# Antibody Fv design against archaeal large ribosomal subunit protein uL11

Target, uL11: MAKTTIESLVDGGRASAGPPLGPALGPLGINIGKIIEEINKKTKDFEGMKVPVKIIVDEKKNFEIVVGTPPTSSLILKELNLEKGSQKPGSEIVGDMSIEKVLKIAKMKREGMLSEDIKSNVKEVLGTCLSIGVNVDGKNPKQVIEEIDEGKYEEIIG

Starting Fv, with each chain numbered sequentially: VH: QVQLVQSGAEVKKPGSSVKVSCKASGYTDGVMLISWVRQAPGQGLEYLGIIELEIDLTNYNEKFKGRVTITADKSTSTAYMELSSLRSEDTAVYYCARKDLSKKRNGEDFQVWGQGTMVTVSS VL: DVVMTQSPLSLPVTLGQPASISCRSSQSVVNSKGINLLYWFQQRPGQSPRRLIYKASNLDSGVPDRFSGSGSGTDFTLKISRVEAEDVGVYYCMQTLKKPPTFGQGTKLEIK

Computed backbone of the complex, before any changes:
Amino acid sequence: MAKTTIESLVDGGRASAGPPLGPALGPLGINIGKIIEEINKKTKDFEGMKVPVKIIVDEKKNFEIVVGTPPTSSLILKELNLEKGSQKPGSEIVGDMSIEKVLKIAKMKREGMLSEDIKSNVKEVLGTCLSIGVNVDGKNPKQVIEEIDEGKYEEIIG
Amino acid sequence: QVQLVQSGAEVKKPGSSVKVSCKASGYTDGVMLISWVRQAPGQGLEYLGIIELEIDLTNYNEKFKGRVTITADKSTSTAYMELSSLRSEDTAVYYCARKDLSKKRNGEDFQVWGQGTMVTVSS
Amino acid sequence: DVVMTQSPLSLPVTLGQPASISCRSSQSVVNSKGINLLYWFQQRPGQSPRRLIYKASNLDSGVPDRFSGSGSGTDFTLKISRVEAEDVGVYYCMQTLKKPPTFGQGTKLEIK
């Protein structure tokens, strides 16, 4: 009845039996190949990103794979084809993302978390845009947050 | 300027479904949000739901649980509203409406309306 | 659901005279920023609704300045300072703060 949980970041769709997963899973005496196959199946849509996963193994060597959502900054950078954010976010803007893409990322996070509070997810994405030097529709993300608080997208996200 | 053009009138039997289209044209850049509202003859307005066309983000009036489905075809800038298990009380003009989100602050809800689609449910 | 109650439901008015339509909500429609998410529409005979007023008091572009909106919280008013023949139709208030958006039952304005 004891369960062992292994947490790792994997390359989406390209997890391997090498480090860190092989050494972490080897002592448990389980079929690592099956675990890798299931991880890659569940993370296929995140190719090109680091994806958090939890591998839960019981005493009978049954396993469960729980896939997390990539960090919000990774999703933004991927959407903009950027490798990194601004080193001076208050004065250096490295990209501009449409509000549609903000809503897309927020929808993705809602689905991964089974949450109905999409407005919260939208504000998180906008806050991350601000922290990494990404404008939204040519506007400072703080201004977009104010527009949301004033009811701009209320019908769809409220 | 955005214009919304809806599909033509329909006559349906109880228990069937209807799918009404709403094509947006004259588009400017921005979020494509289409809301659906109906009006029974001689009656007021009733909200059905909304979709964002590009990413298929939807929000429904729970009153219509499981009977209304709103979809989009982003390649044609067209939203669809499907109402199933039709009853005589579903007889109404069905409107689509779009928010004008081109303004910098406080986008304008329900500013542009389609011409309406009469749906008649009779045996 | 938030119930929106309009009065009067029928409003006969002499040309050139003022008209006033009341809308009362069963719950406050003010958000945390003090914004009233309350809207007014006009529906002329045989036409789709047309928005007149957004966020309680802001006049839409292209709407004559004889129209005005006022109120806060639960009590709102649409006024027409001088009724013209083109103003004939049904007027609706709507709130969007609470899901689902809900409309008043309508006020039919007629020229007597």

All structures and binding effects are computed estimates, untested by experiment.

## 1. Light Leu37Phe

The binder with light Leu37Phe is predicted to be weaker than the starting design, which remains the reference. Light Leu37, in CDR-L1, rests against target Glu154. The larger, rigid ring may not fit there, but the variant has no reliable pose in which to check this.

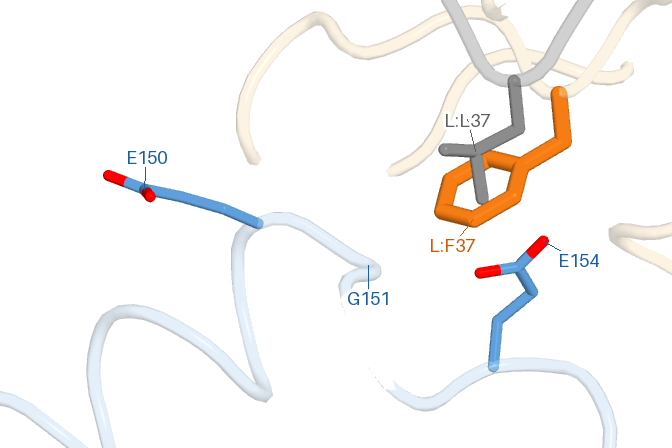
Light Leu37Phe near target Glu150, Gly151 and Glu154, with the old side chain gray, the new one orange and the target residues blue. Here and below, any dashes link polar atoms that lie close in one sampled model; some don't hold up in repeat predictions, and the text doesn't count them.

## 2. Heavy Ile50Arg + heavy Asp56Lys

The model suggests that heavy Ile50Arg + heavy Asp56Lys leaves affinity far lower than before. In the reference CDR-H2, Ile50 lies against target Glu155 and Ile156, while heavy Asp56 grazes target Lys107. The variant cannot be placed with confidence. Burying arginine beside a hydrophobic residue could be costly, as could bringing two lysines together, and the trial does not separate these effects.

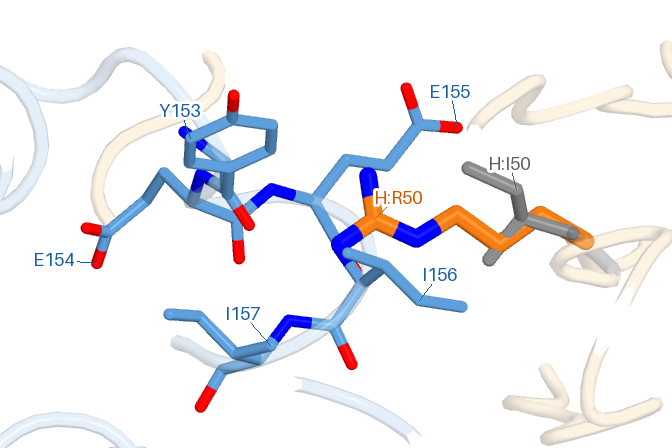
Heavy Ile50Arg laid onto the reference pose, near target Glu155, Ile156 and Ile157.

## 3. Heavy Glu54Lys

The heavy Glu54Lys variant shows greatly improved predicted binding and becomes the reference. Heavy Glu54, in CDR-H2, presses a negative charge against target Glu100. Lysine keeps the packing and forms a salt bridge, so the gain probably comes from turning repulsion into attraction. Elsewhere, heavy Glu52 now meets target Ile156, and target Glu155 gains a salt bridge from heavy Lys99 and packing from light Thr96.

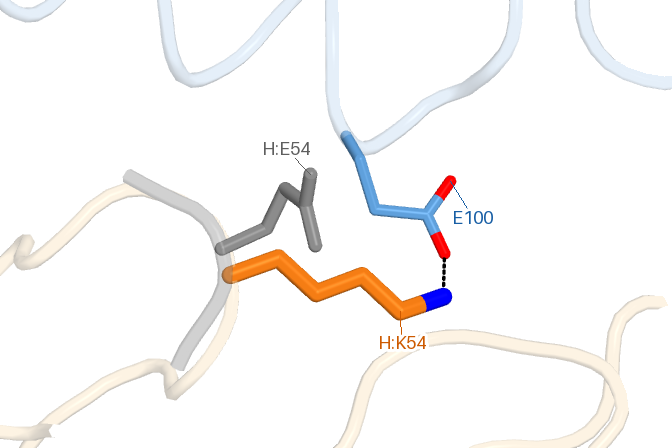
Heavy Glu54Lys beside target Glu100.

## 4. Heavy Leu101Gln + light Leu97His

Once heavy Leu101Gln + light Leu97His is introduced, the binder is expected to become much weaker. Heavy Leu101, in CDR-H3, sits against target Lys152 and Tyr153, whereas light Leu97, in CDR-L3, only brushes target Glu154. No dependable pose emerges. Polar glutamine may be a poor match for the tyrosine ring and lysine's hydrocarbon stem, though the histidine could also contribute.

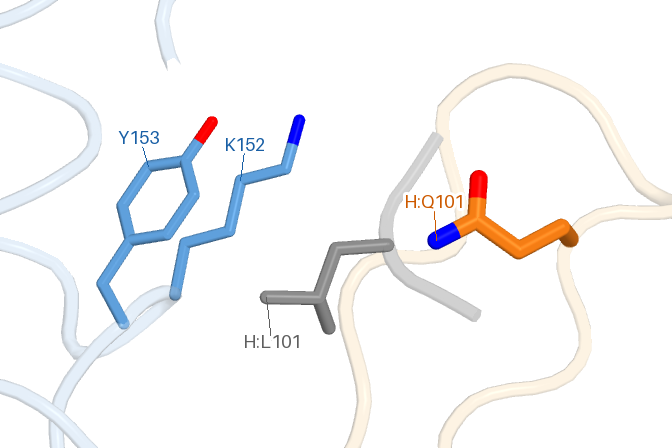
Heavy Leu101Gln laid onto the reference pose, beside target Lys152 and Tyr153.

## 5. Heavy Ile55Lys + light Lys33Arg

Heavy Ile55Lys + light Lys33Arg is predicted to leave the Fv far less able to bind. Heavy Ile55, in CDR-H2, contacts target Leu103 and Lys104 and makes a backbone hydrogen bond to target Lys107; the lysine lies against target Glu100 instead. In CDR-L1, Arg33 keeps the packing with target Asp149 and adds a salt bridge to it, but approaches the like charge of target Lys123.

The pose shifts. Heavy Val31 moves from target Glu100 to Asp137, and heavy Tyr47 and Asn59 gain hydrogen bonds to target Glu155, while heavy Lys54 loses its salt bridge and heavy Glu52 leaves target Ile156. Losing a hydrophobic anchor plausibly outweighs the new polar contacts, although neither replacement is tested alone.

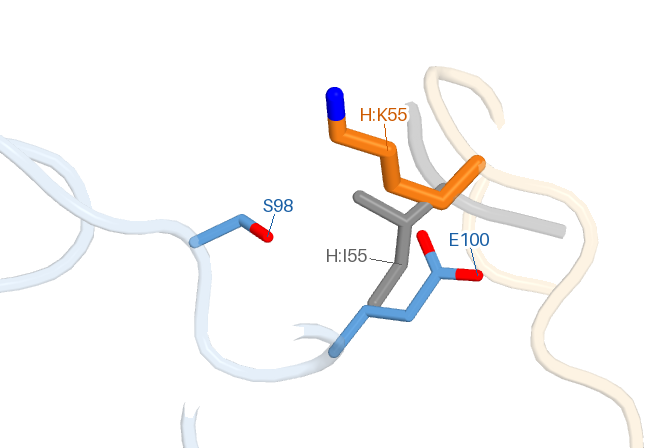
Heavy Ile55Lys near target Ser98 and Glu100, with the old binder laid onto the new pose.

## 6. Heavy Glu52Tyr + light Thr96Asn

The binder with heavy Glu52Tyr + light Thr96Asn is modeled as far weaker than the reference. Heavy Glu52 in CDR-H2 and light Thr96 in CDR-L3 lean on adjacent target residues, Ile156 and Glu155 respectively. A bulky ring might crowd the first contact, or asparagine might pack less well at the second. Without a trustworthy pose, the cause stays open.

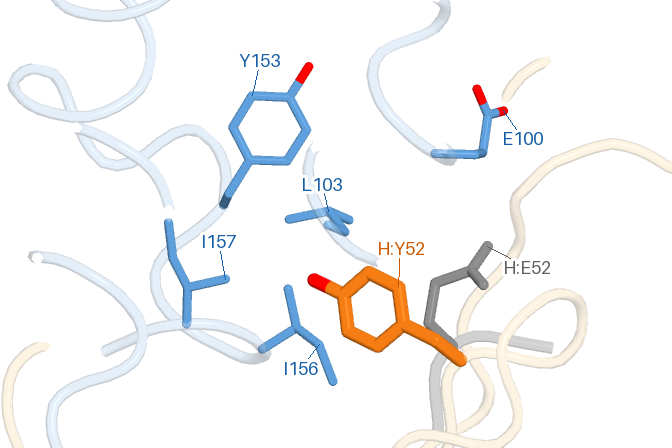
Heavy Glu52Tyr laid onto the reference pose, near target Glu100, Leu103 and Ile156.

## 7. Heavy Asp29Glu

The model suggests that heavy Asp29Glu leaves affinity about where it was, so the reference stands. Heavy Asp29, in CDR-H1, has no consistent contact with uL11, and the longer glutamate only just reaches target Glu100. Keeping the same charge at such a peripheral position would be expected to change little.

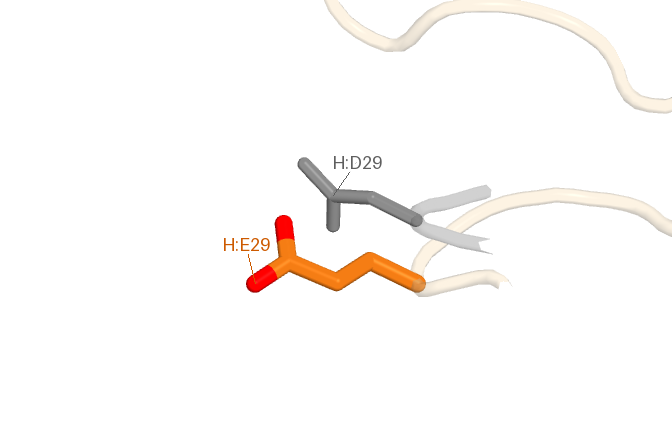
Heavy Asp29Glu, with no target residue close enough to be drawn.

## 8. Heavy Ser102Arg

The heavy Ser102Arg variant shows essentially unchanged predicted binding and is not kept. This CDR-H3 position hydrogen-bonds to target Lys152 through its backbone both before and after, which may explain why it accepts a very different side chain. A salt bridge also appears between light Lys33 and target Glu146, without evident benefit.

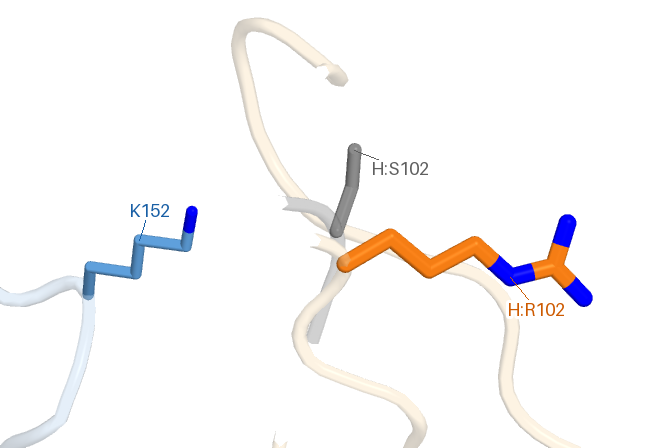
Heavy Ser102Arg beside target Lys152.

## 9. Heavy Glu52Pro + heavy Ile55Val

Once heavy Glu52Pro + heavy Ile55Val is introduced, computed binding becomes much weaker. In the reference, these CDR-H2 residues together contact target Ile156, Leu103, Lys104 and Lys107; the variant's placement is uncertain. Proline restricts the backbone and could distort the loop, while valine offers one carbon less for packing. Either or both may be responsible.

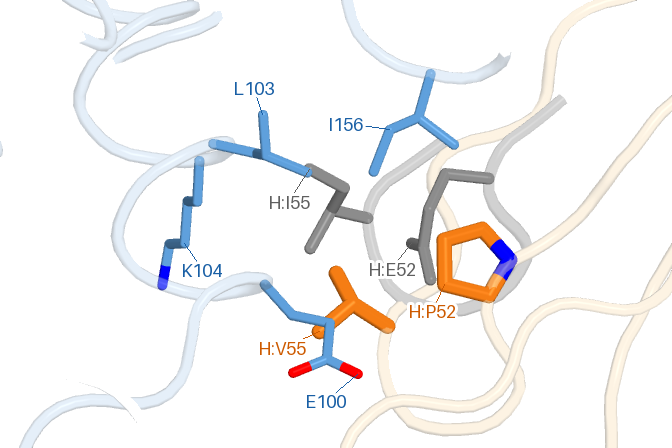
Heavy Glu52Pro + heavy Ile55Val near target Glu100, Leu103, Lys104 and Ile156.

## 10. Light Ile35Arg

Light Ile35Arg is expected to leave the Fv far less able to bind. Light Ile35, in CDR-L1, is seated against target Glu150. Arginine looks like a natural partner for that acid, yet the variant finds no convincing pose. Compact, branched packing appears to matter more here than an opposite charge.

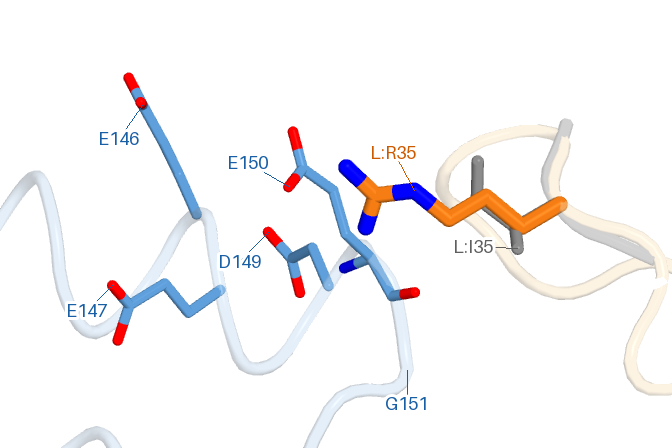
Light Ile35Arg laid onto the reference pose, near target Glu146, Asp149 and Glu150.

## 11. Light Leu97Arg

The binder with light Leu97Arg is predicted to be comparable to the reference, which is retained. Arginine turns a glancing CDR-L3 contact with target Glu154 into a salt bridge. Such a pair may gain little more than both charged groups give up in interactions with water.

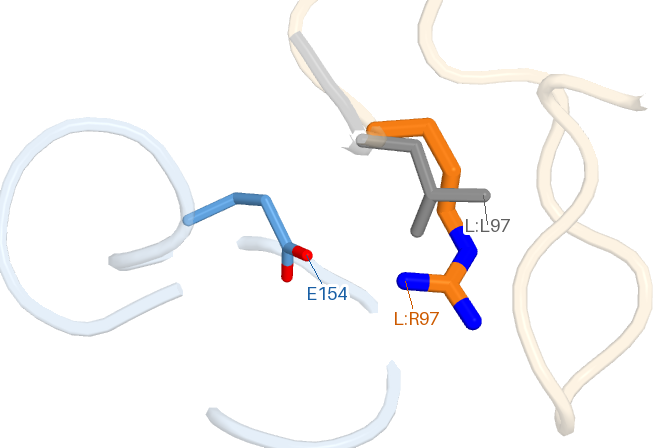
Light Leu97Arg beside target Glu154.

## 12. Heavy Glu52Leu + heavy Lys104Asp

The model suggests that heavy Glu52Leu + heavy Lys104Asp leaves affinity higher than before, and both replacements join heavy Glu54Lys in the reference. Heavy Leu52 keeps the contact with target Ile156, now pairing two hydrophobic side chains. In CDR-H3, Asp104 skims target Lys152 as the lysine did, but with the opposite charge, and also grazes target Glu147.

Heavy Tyr47 and Asn59 gain hydrogen bonds to target Glu155, and the salt bridge to target Glu100 passes from heavy Lys54 to heavy Lys103. Better-matched packing is a plausible reason for the improvement, but it cannot be assigned to either replacement alone.

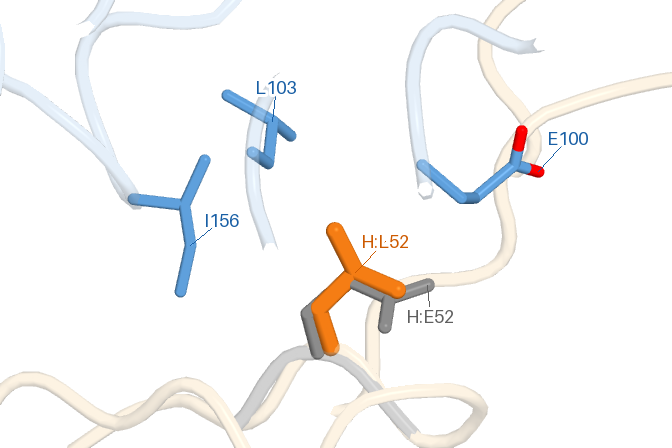
Heavy Glu52Leu near target Glu100, Leu103 and Ile156.

## 13. Heavy Ile51Leu

The heavy Ile51Leu variant shows sharply reduced predicted binding. Heavy Ile51 has only marginal contact with target Ile156, and the variant lacks a well-defined pose, so the contacts do not explain the loss. The isoleucine may support the shape of CDR-H2, positioning its neighbors heavy Ile50 and Leu52.

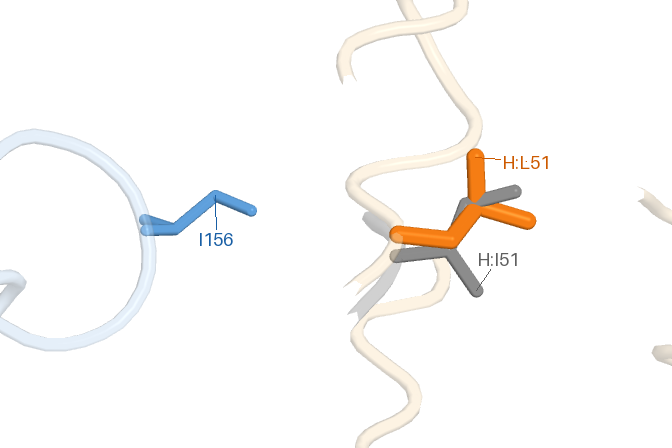
Heavy Ile51Leu laid onto the reference pose, near target Ile156.

## 14. Heavy Arg105Tyr

Once heavy Arg105Tyr is introduced, modeled binding is neither appreciably tighter nor weaker, and the reference stays. Heavy Arg105, in CDR-H3, forms a salt bridge with target Glu146, whereas tyrosine lies along target Gln143 and Glu147. Either the packing compensates, or the bridge contributes little to begin with.

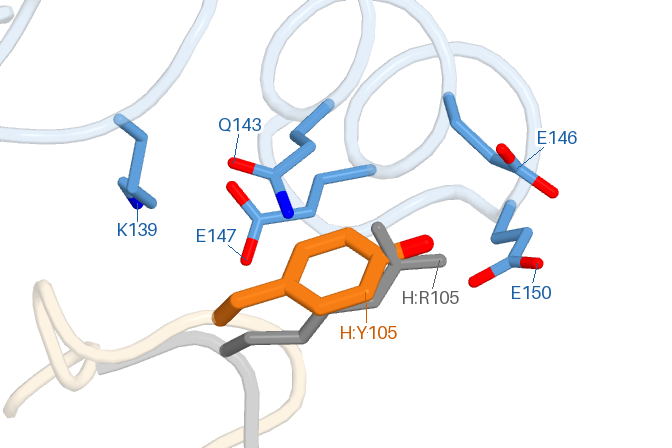
Heavy Arg105Tyr near target Gln143, Glu146 and Glu147.

## 15. Heavy Thr58Pro + light Leu97Ile

Heavy Thr58Pro + light Leu97Ile is predicted to leave the Fv less able to bind. Heavy position 58, in CDR-H2, trades faint contacts with target Arg110 and Ile156 for one with target Lys107, while light position 97 still brushes target Glu154.

Light Lys33 gains packing with target Glu150, but heavy Tyr47 and Ile55 lose their hydrogen bonds to target Glu155 and Lys107 respectively, and heavy Leu57 leaves target Ile118. Losses clustered around CDR-H2 suggest that proline disturbs the loop, though its effect is not isolated.

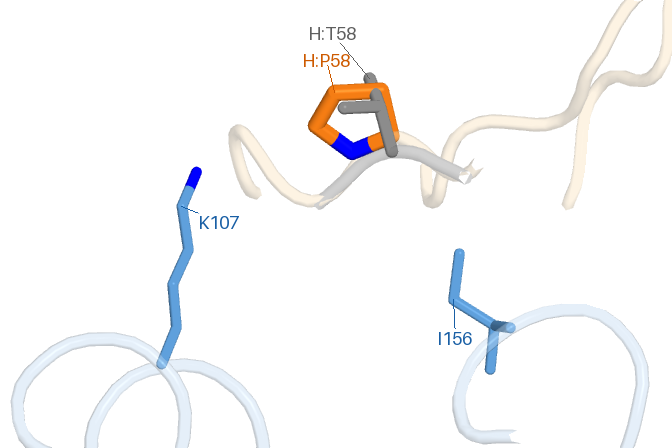
Heavy Thr58Pro near target Lys107 and Ile156.

## 16. Heavy Arg105Ser

The binder with heavy Arg105Ser is computed to be on a par with the reference and is not carried forward. The salt bridge to target Glu146 gives way to a hydrogen bond with target Glu147. Since arginine, tyrosine and serine fare similarly, this position seems to need neither charge nor bulk.

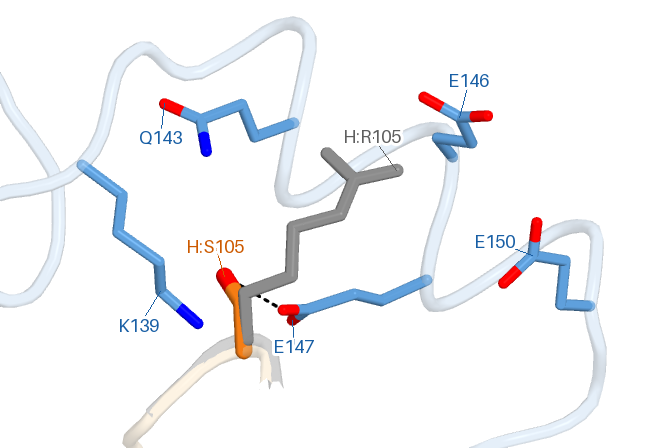
Heavy Arg105Ser near target Gln143, Glu146 and Glu147.

## 17. Heavy Asp104Tyr

The model suggests that heavy Asp104Tyr leaves affinity roughly unchanged, so aspartate stays. Its slight contacts with target Glu147 and Lys152 disappear, and tyrosine finds no lasting partner. The heavy Arg105 salt bridge and the contacts of light Lys99 with target Gly158 are also lost. This tolerance hints that the gain in trial 12 owes more to heavy Leu52, although removing heavy Lys104 may also help.

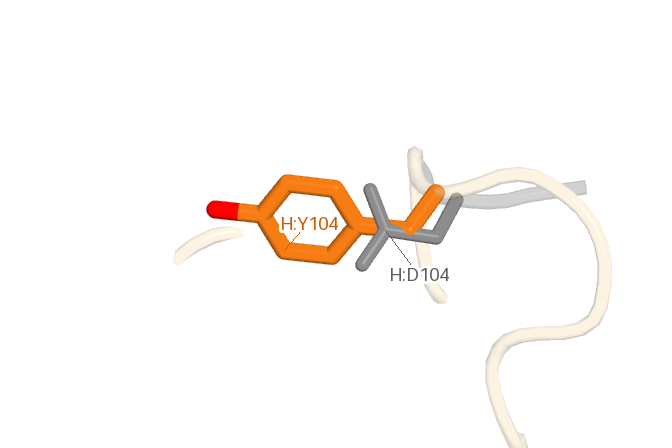
Heavy Asp104Tyr, with no target residue close enough to be drawn.

## Final design

The best design carries heavy Glu52Leu + heavy Glu54Lys + heavy Lys104Asp, with the light chain unchanged. It is predicted to bind far better than the starting Fv, and its interface is modeled with moderate confidence.

Final Fv: VH: QVQLVQSGAEVKKPGSSVKVSCKASGYTDGVMLISWVRQAPGQGLEYLGIILLKIDLTNYNEKFKGRVTITADKSTSTAYMELSSLRSEDTAVYYCARKDLSKDRNGEDFQVWGQGTMVTVSS VL: DVVMTQSPLSLPVTLGQPASISCRSSQSVVNSKGINLLYWFQQRPGQSPRRLIYKASNLDSGVPDRFSGSGSGTDFTLKISRVEAEDVGVYYCMQTLKKPPTFGQGTKLEIK

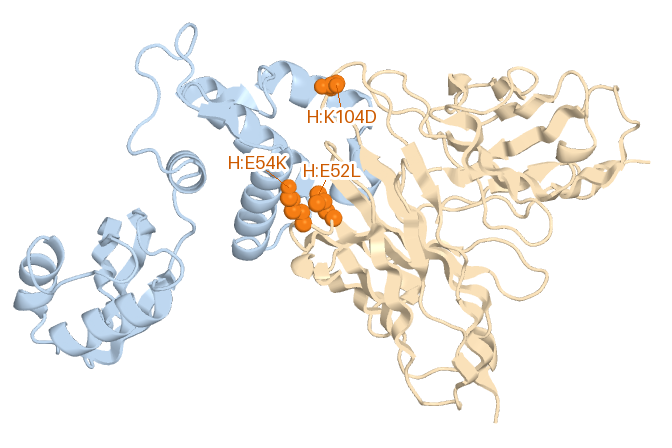
The whole final complex, with the target pale blue, the binder pale orange and the side chains that differ from the start as orange spheres.

## What uL11 wants from a binder

The predictions favor aliphatic packing, even on this highly charged, mostly helical surface. Heavy Leu33, Ile50, Leu52 and Leu57 gather around target Ile156, heavy Ile55 covers target Leu103, and heavy Leu101 rests on target Lys152 and Tyr153. Light Ile35 and Leu37 lie against target Glu150 and Glu154, where they are preferred to arginine and phenylalanine respectively.

The clearest charge preference is for lysine over glutamate at heavy position 54, facing target Glu100. In the final model, heavy Lys103 pairs with target Glu100 and Asp137, while target Glu155 receives a salt bridge from heavy Lys99 and hydrogen bonds from heavy Tyr47 and Asn59. Heavy positions 29, 102, 104 and 105 and light position 97 tolerate the single replacements tried, and adding or removing a salt bridge there makes little predicted difference.

The predictions argue against pressing an acid onto target Glu100, or exchanging aliphatic packing residues for charged or polar ones. They also favor preserving the shape of CDR-H2: both proline-containing pairs fare poorly, and even the conservative heavy Ile51Leu brings a large computed loss.